Variants of a minibinder against an Hsp90 ATPase activator homologue domain

The target is Activator of Hsp90 ATPase homologue 1/2-like C-terminal domain-containing protein.

Target sequence, possibly a single domain: MAEFRDSIEIEAPPQAVFEYLTTNEGMTAWMGQYADLDPVPGGRFTVDIAGYPVRGEYLAVEPFRRVVVSWGFAGSDELPAGASRVEFLLTPIAGGTRVDLRHVNLPEPEVRGHEYGWAHFMPRLAIAGAGGDAGPDRWQPLTD

Starting binder sequence: EWSEEEEKAKRKWGRKLYKNAKKELKELKKEDGGKNPGLIAEAEELLEKFRKSGDWWLFVKMRAVVRKIDRLLQ

Backbone model:
Amino acid sequence: MAEFRDSIEIEAPPQAVFEYLTTNEGMTAWMGQYADLDPVPGGRFTVDIAGYPVRGEYLAVEPFRRVVVSWGFAGSDELPAGASRVEFLLTPIAGGTRVDLRHVNLPEPEVRGHEYGWAHFMPRLAIAGAGGDAGPDRWQPLTD
Amino acid sequence: EWSEEEEKAKRKWGRKLYKNAKKELKELKKEDGGKNPGLIAEAEELLEKFRKSGDWWLFVKMRAVVRKIDRLLQ
């Protein structure tokens, strides 16, 4: 099992950034075309990203500080629904918020694709979270 | 605890956000040319409610309406 990490800084308070991790409209501003989110521990985490049905649950929702979801693909043998874990840690800094991402329990075949995906989405979160327009999401998965 | 400094930054960011969004809506309304008057009014109303309440959810909803208008204008 592998782990992915990334860190960005967003010119916005943690209260604003948190909305982009916990609301349907916030999520689809930077990641995916459809979201159905229930941001309480045990609540539904559902995002459709370019035809990939991401499914899991919120594991922790600590207001303005930390969001953890389980993450996998409906119908996948390699990474089933809820089989991995994504943590967003929000830290206030001068002029904004640092967001630390950890994606853990990735099976090795899924690592490259998720590294590619997060490299696309995290800059979009930085733009949207600061109140900007990240634009249409034209992300497509890697072809082997 | 830097409560006062954090609150000051939050107010400054909120004012910047409002000002930028208001300018953007003015430009979008012009570009729309009266094609989607209900959606324009909805975005304007959400932005003003955000200014009055500080509720970030309202700003996020306003941005979603803007994205819908952009899609319709393409």
């Amino acid at each position: 099992m592998a782990e992915f990490r990334d860190s960005i800084e967003i010119e916005a308070p943690p209260q604003a950034v948190f909305e982009y991790l916990t609301t349907n409209e916030g999520m689809t501003a930077w990641m995916g075309q459809y979201a159905d989110l229930d941001p309480v521990p045990g609540g539904r985490f559902t995002v459709d990203i370019a035809g990939y049905p991401v499914r899991g649950e919120y594991l922790a929702v600590e207001p303005f500080r930390r969001v953890v979801v389980s993450w996998g693909f409906a119908g996948s043998d390699e990474l089933p629904a809820g089989a991995s874990r994504v943590e967003f840690l929000l830290t206030p800094i001068a002029g904004g918020t640092r967001v630390d991402l950890r994606h853990v329990n990735l099976p090795e075949p899924e690592v490259r694709g998720h590294e590619y995906g997060w490299a696309h989405f995290m800059p979009r979160l930085a733009i949207a979270g600061a109140g900007g327009d990240a634009g249409p999401d034209r992300w497509q998965p890697l072809t082997d | 605890e830097w409560s006062e400094e954090e609150e000051k930054a939050k107010r400054k960011w909120g004012r910047k956000l409002y000002k930028n969004a208001k300018k953007e809506l003015k430009e979008l309304k012009k570009e729309d040319g009266g094609k989607n008057p209900g959606l324009i009014a909805e975005a304007e109303e959400l932005l003003e409610k955000f200014r009055k309440s500080g509720d970030w959810w309202l700003f996020v909803k306003m941005r979603a309406v803007v994205r819908k208008i952009d899609r319709l204008l393409q």

All structures and binding effects described here are computed, not measured.

1. Where does the W56F/W57T mutant land relative to the starting design? Result: far above it in predicted binding. On binder helix 3, Phe56 keeps tryptophan's contacts with target Pro13, Gln15 and Ala16. Thr57 trades packing against target Thr23 and Glu25 for a hydrogen bond to Glu19, and binder Lys61 gains a salt bridge to target Glu25. A polar residue may suit this acidic patch, but neither edit is tested alone. Both carry forward.

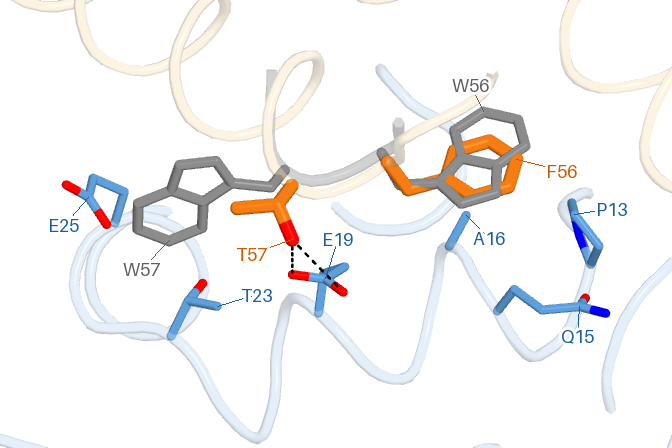
W56F/W57T, with old side chains gray, new ones orange, and target Pro13, Gln15, Ala16, Glu19, Thr23 and Glu25 blue. Here and below, any dashes link polar atoms that lie close in one sampled model; the text follows the consensus of the predictions, so the two can differ.

2. Is W2G/V60N worth making? Result: probably not, as binding is predicted to fall sharply. Binder Trp2, in a loop, rests against target Gln15 and Phe64, and Val60, on helix 3, against target Glu19, Tyr20 and Glu25. Neither replacement holds a lasting contact, and the binder docks differently. Lost nonpolar packing at either position could be responsible.

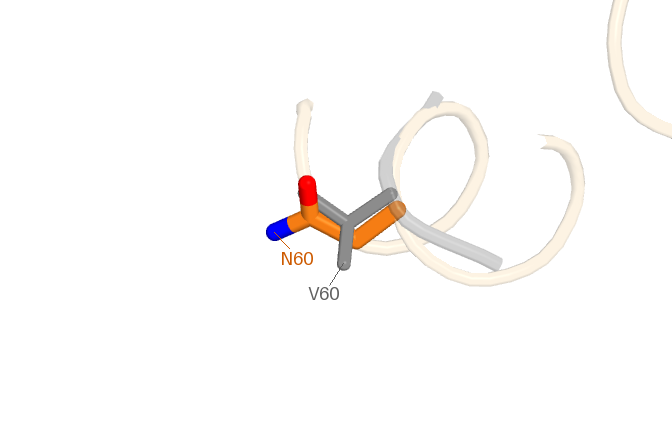
V60N, with the old binder laid onto the new pose and no target residue near enough to draw.

3. Does the K16H mutant show enhanced affinity over the best design so far? Result: no, predicted affinity is diminished. Lys16, on binder helix 1, grazes target Glu11, whereas histidine makes no stable contact. Binder Lys10 also loses target Gln15, and binder Trp13 loses target Gly95. A long, positive side chain near Glu11 may help even with little direct contact.

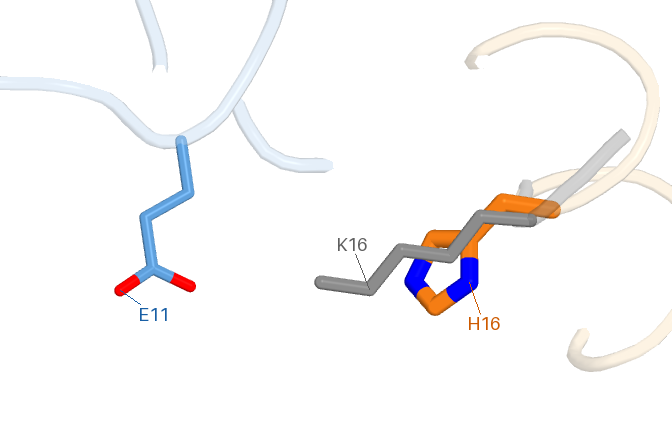
K16H with target Glu11.

4. Does the W2K/V60K mutant bind less or more avidly than the best design so far? Result: far less avidly, by prediction. Both lysines fail to replace the packing of binder Trp2 and Val60, and the pose changes again. Although position 60 faces target Glu19 and Glu25, it may need a compact nonpolar group more than an opposite charge. The accompanying edit leaves that uncertain.

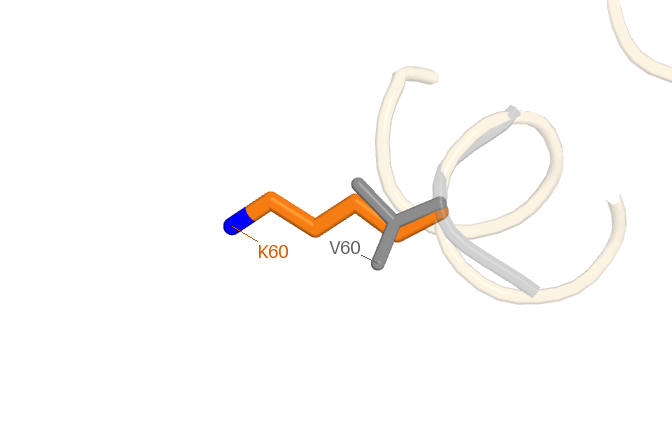
V60K, with the old binder overlaid on the new pose and no target residue close enough to show.

5. Where does R63M land relative to the best design so far? Result: below it in predicted binding. Arg63, on binder helix 3, brushes target Tyr20 and the Gly131 to Asp133 loop, while methionine packs against Gly131 alone. Elsewhere, the binder gains contacts with target Pro92 and Ala94, but its Trp2 leaves target Gln15. Removing a positive charge near Asp133 may outweigh the gains.

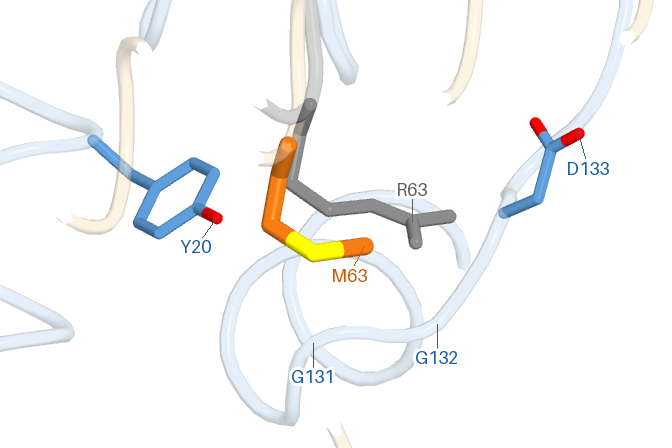
R63M with target Tyr20, Gly131, Gly132 and Asp133.

6. Would R67E be worthwhile? Result: probably not, since a large loss of binding is predicted. Arg67, on binder helix 3, hydrogen-bonds to the backbone of target Glu25 and lies against Ala29. The mutant cannot be placed reliably, so its contacts are unknown. Glutamate cannot donate that hydrogen bond, and nearby target acids plausibly repel it.

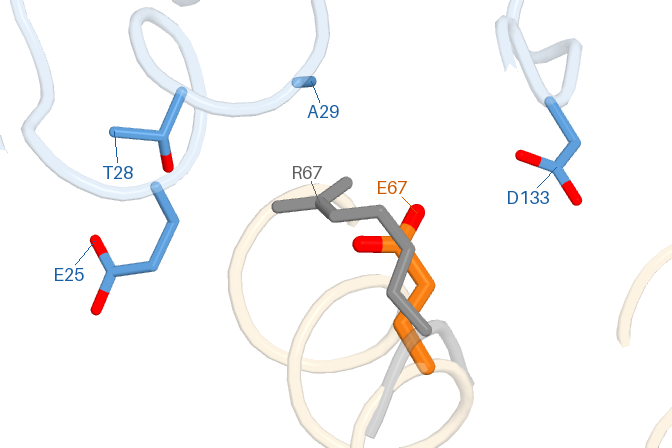
R67E with target Glu25, Thr28, Ala29 and Asp133.

7. Does K10N enhance affinity over the best design so far? Result: no, computed affinity is comparable. On binder helix 1, asparagine meets target Gln15 as lysine does, suggesting that this contact needs no charge. Lys10 stays.

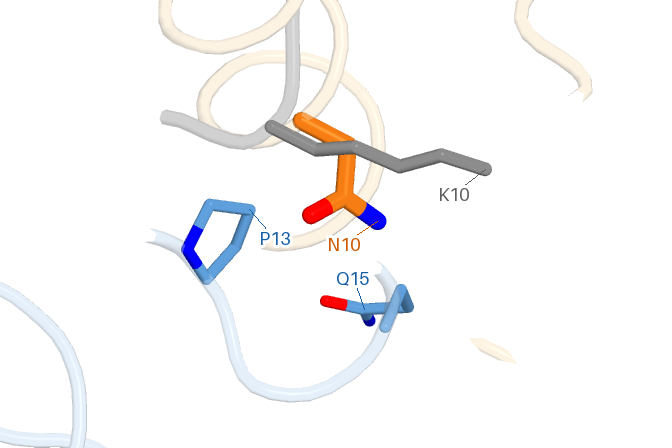
K10N with target Pro13 and Gln15.

8. Does K10Y make the best design so far bind less or more avidly? Result: less avidly, as modelled. Tyrosine keeps target Gln15 and adds Pro13, but its neighbours rearrange. Binder Phe56 swaps target Pro13 for Glu19, and binder Trp13 trades packing against target Glu11 and Gly95 for Ala16 and a hydrogen bond to the Glu11 backbone. Another ring may crowd this patch.

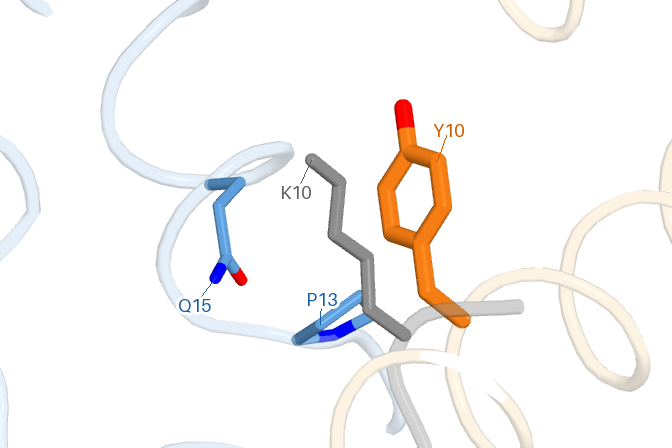
K10Y with target Pro13 and Gln15.

9. Where does W13F stand against the best design so far? Result: above it in predicted binding. On binder helix 1, Trp13 spans target Glu11, Ala12, Pro13, Gly95 and Gly96. Phenylalanine keeps Ala12 and Pro13 and exchanges the rest for Ala16 and Ala130, while binder Phe56 shifts from target Pro13 to Glu19. The smaller ring may fit these small nonpolar residues more snugly. W13F carries forward.

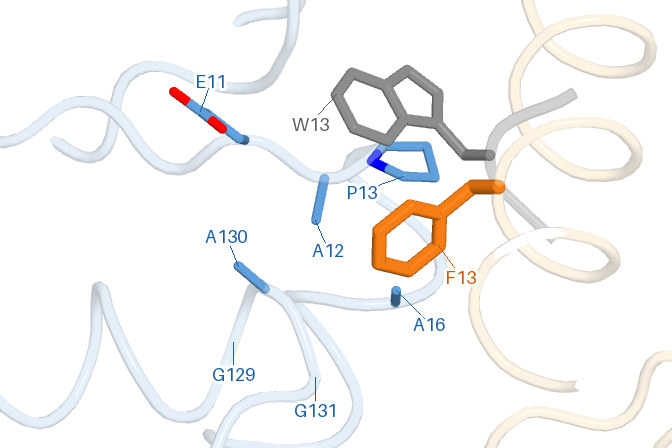
W13F with target Glu11 to Pro13, Ala16 and Gly129 to Gly131.

10. Is F56H/R67F worth adopting? Result: probably not, as predicted binding drops steeply. Binder Phe56 covers target Gln15, Ala16 and Glu19, and binder Arg67 bonds to the target Glu25 backbone. Histidine makes the first site more polar, and phenylalanine cannot form the bond at the second. No dependable pose emerges, and the two effects cannot be separated.

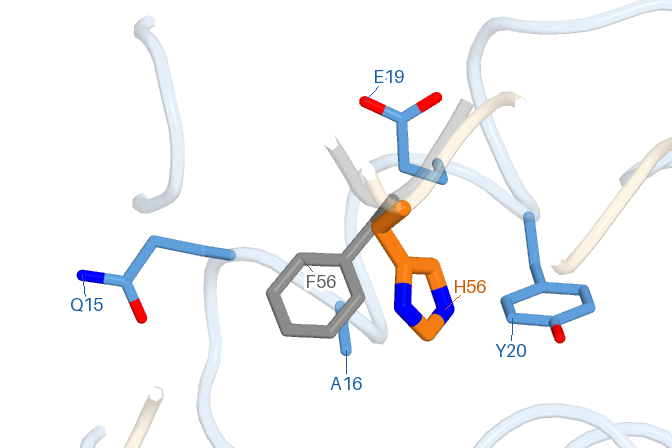
F56H with target Gln15, Ala16, Glu19 and Tyr20.

11. Does the F59E mutant have higher affinity than the best design so far? Result: no, it is predicted to be comparable. Phe59, on binder helix 3, lies against target Gly131, whereas glutamate only skims Tyr20. Binder Arg63 gains a hydrogen bond to the target Gly131 backbone, which may compensate. Phe59 stays.

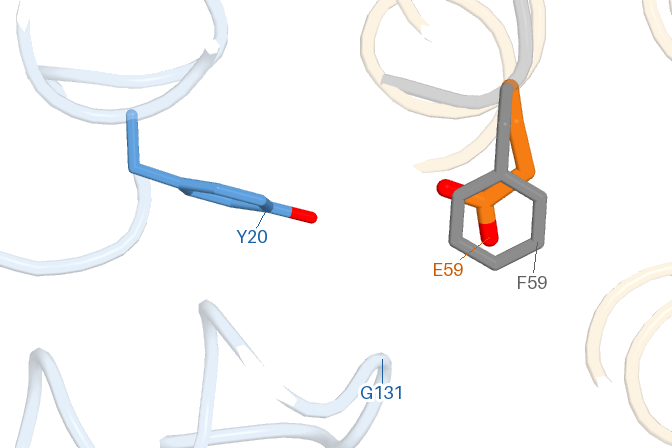
F59E with target Tyr20 and Gly131.

12. Does the K10W mutant bind less or more avidly than the best design so far? Result: less avidly, by prediction. Tryptophan reaches target Pro13 and Ala16 as well as lysine's partner, Gln15. Binder Phe56 loses target Gln15 and gains Tyr20, and binder Asp55 no longer sits near the like-charged target Glu19. As with tyrosine, a bulky ring here may compete for surface that its neighbours already use.

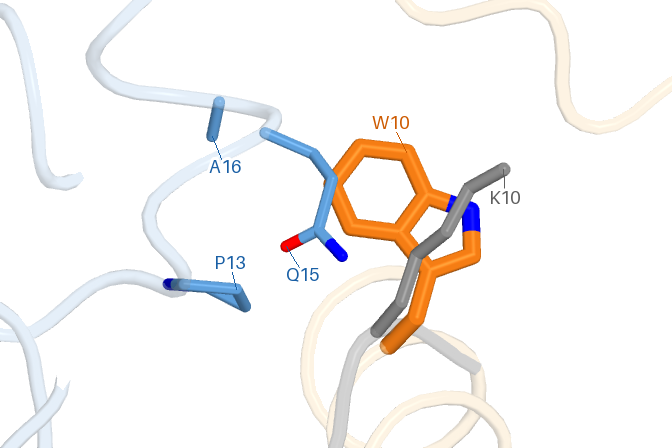
K10W with target Pro13, Gln15 and Ala16.

13. Where does W2L/T57K land relative to the best design so far? Result: above it in computed binding. Binder Leu2 keeps target Gln15 but loses Phe64. Lys57 replaces threonine's hydrogen bond to target Glu19 with a salt bridge and packs against Glu19 and Thr23, while binder Phe56 leaves Glu19. The charge pair is a plausible cause, though neither edit is isolated. Both carry forward.

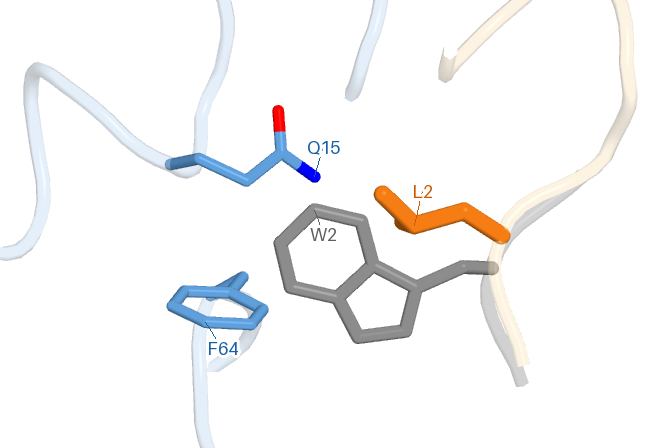
W2L with target Gln15 and Phe64.

14. Is L17F worth making? Result: probably, since a gain in binding is predicted. Leu17, on binder helix 1, hardly reaches target Ala130 and Gly131, while phenylalanine packs against both, plus Ala12 and Ala16. Binder Phe13 moves from target Ala16 and Ala130 to Glu11 and Gly96. Binder Lys16 gains a salt bridge to target Glu11, although Lys57 loses target Thr23. The larger side chain appears to fill a nonpolar gap. L17F carries forward.

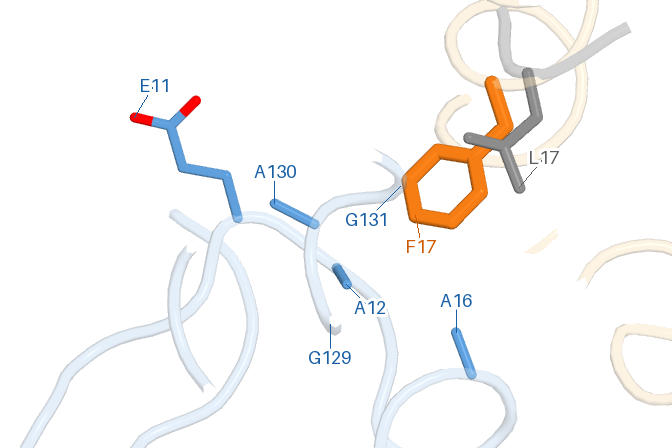
L17F with target Glu11, Ala12, Ala16 and Gly129 to Gly131.

15. Does F13Y enhance affinity over the best design so far? Result: no, predicted affinity is comparable. Tyrosine keeps the ring's contacts with target Glu11, Ala12, Pro13 and Gly96, adding hydrogen bonds to the Gly95 and Gly96 backbone. Binder Glu6 loses its salt bridge to target Arg65. That loss, or the cost of stripping water from the hydroxyl, may cancel the gain. Phe13 stays.

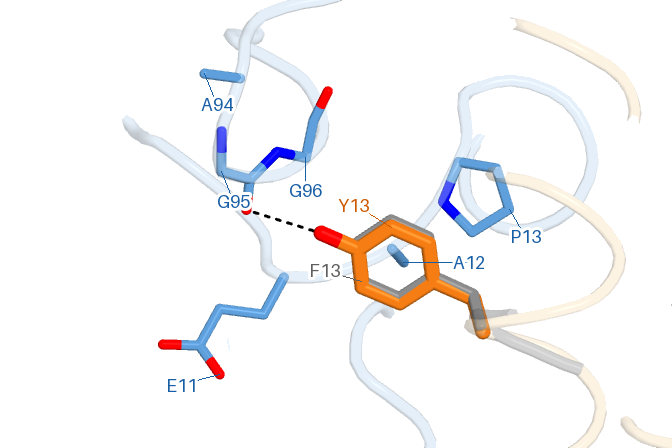
F13Y with target Glu11 to Pro13 and Ala94 to Gly96.

16. Does the K57R mutant bind less or more avidly than the best design so far? Result: about equally avidly, as modelled. Arginine still rests against target Glu19 but lacks lysine's salt bridge, so retaining the positive charge may be enough. Lys57 stays.

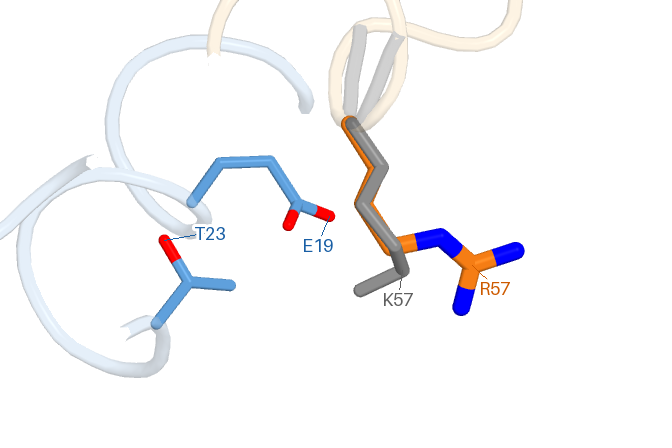
K57R with target Glu19 and Thr23.

17. Where does F59K/R63H stand against the best design so far? Result: far below it in predicted binding. Both new residues merely graze target Gly131, giving up Phe59's packing there and Arg63's light contacts with target Tyr20, Gly132 and Asp133. Binder Phe17 loses target Ala16 and Gly131, and binder Glu6 loses its bridge to target Arg65. The hold on the Gly131 loop seems to loosen, with each edit's share unknown.

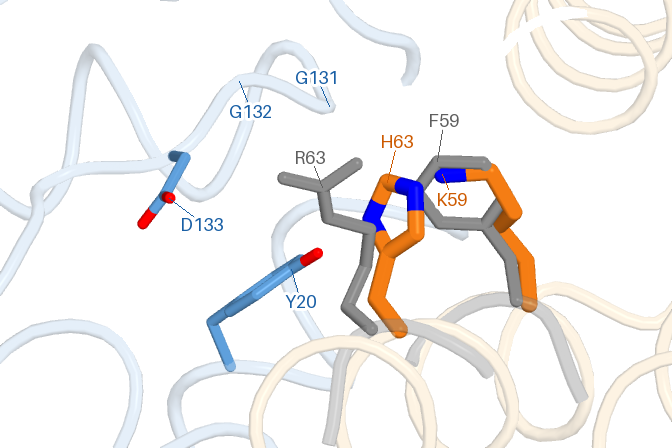
F59K/R63H with target Tyr20, Gly131, Gly132 and Asp133.

18. Would R67W/D70E be worthwhile? Result: probably not, as binding is expected to fall greatly. Binder Trp67 abandons arginine's contacts with target Glu25 and Ala29 and only brushes Gly135 and Pro136. On binder helix 3, Glu70 remains near the like-charged target Asp133, as aspartate does. The lost arginine is the likelier cause, though the pair does not prove it.

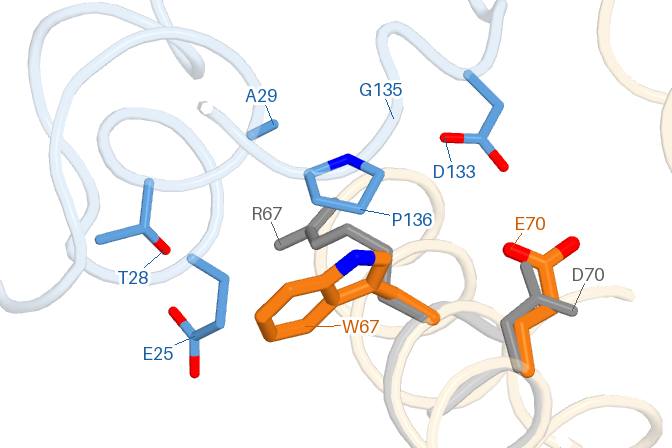
R67W/D70E with target Glu25, Thr28, Ala29, Asp133, Gly135 and Pro136.

19. Does K57R/R67L enhance affinity over the best design so far? Result: no, predicted affinity is diminished. Binder Arg57 again touches target Glu19 without a salt bridge, and Leu67 keeps no persistent target contact. Because K57R alone changes little, the decline probably comes from R67L, which removes the hydrogen bond to target Glu25 and the packing against Ala29.

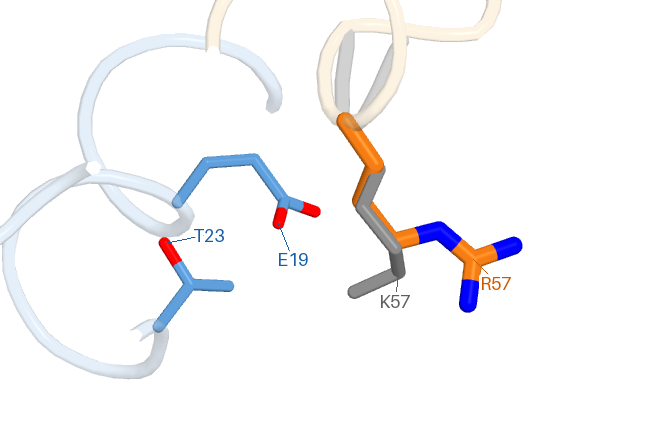
K57R with target Glu19 and Thr23.

The best design overall carries W2L/W13F/L17F/W56F/W57K. It is predicted to bind far better than the start, and its interface is modelled with confidence.

Final sequence: ELSEEEEKAKRKFGRKFYKNAKKELKELKKEDGGKNPGLIAEAEELLEKFRKSGDFKLFVKMRAVVRKIDRLLQ

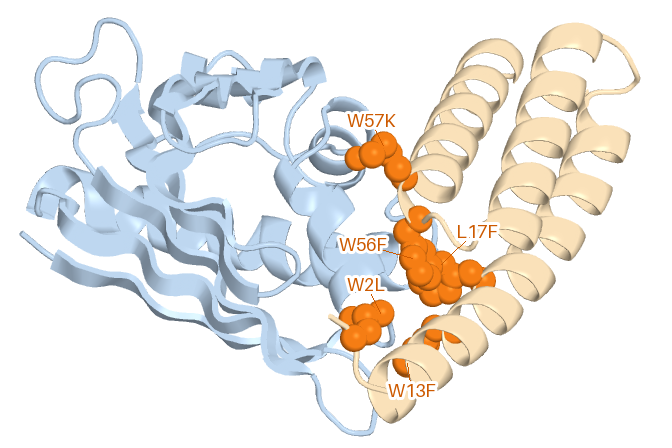
The final complex, with the target pale blue, the binder pale orange and side chains that differ from the start as orange spheres.

The predictions favor aromatic rings of moderate size over the target's Ala12, Pro13, Ala16 and Ala130 patch: phenylalanine at binder positions 13, 17 and 56, with tyrosine equally acceptable at 13. Around that patch they favor positive binder residues, namely Lys16 beside target Glu11, lysine or arginine at 57 beside target Glu19, Arg63 near target Asp133, and especially Arg67 at the target Glu25 backbone. They also favor nonpolar packing from binder positions 2 and 60, although these are only lost together. Binder position 10 does best with lysine or asparagine, and 59 accepts phenylalanine or glutamate. The edits to avoid, by prediction, are bulky rings at 10, replacing Lys16, Arg63 or Arg67, and stripping the nonpolar side chains from both 2 and 60.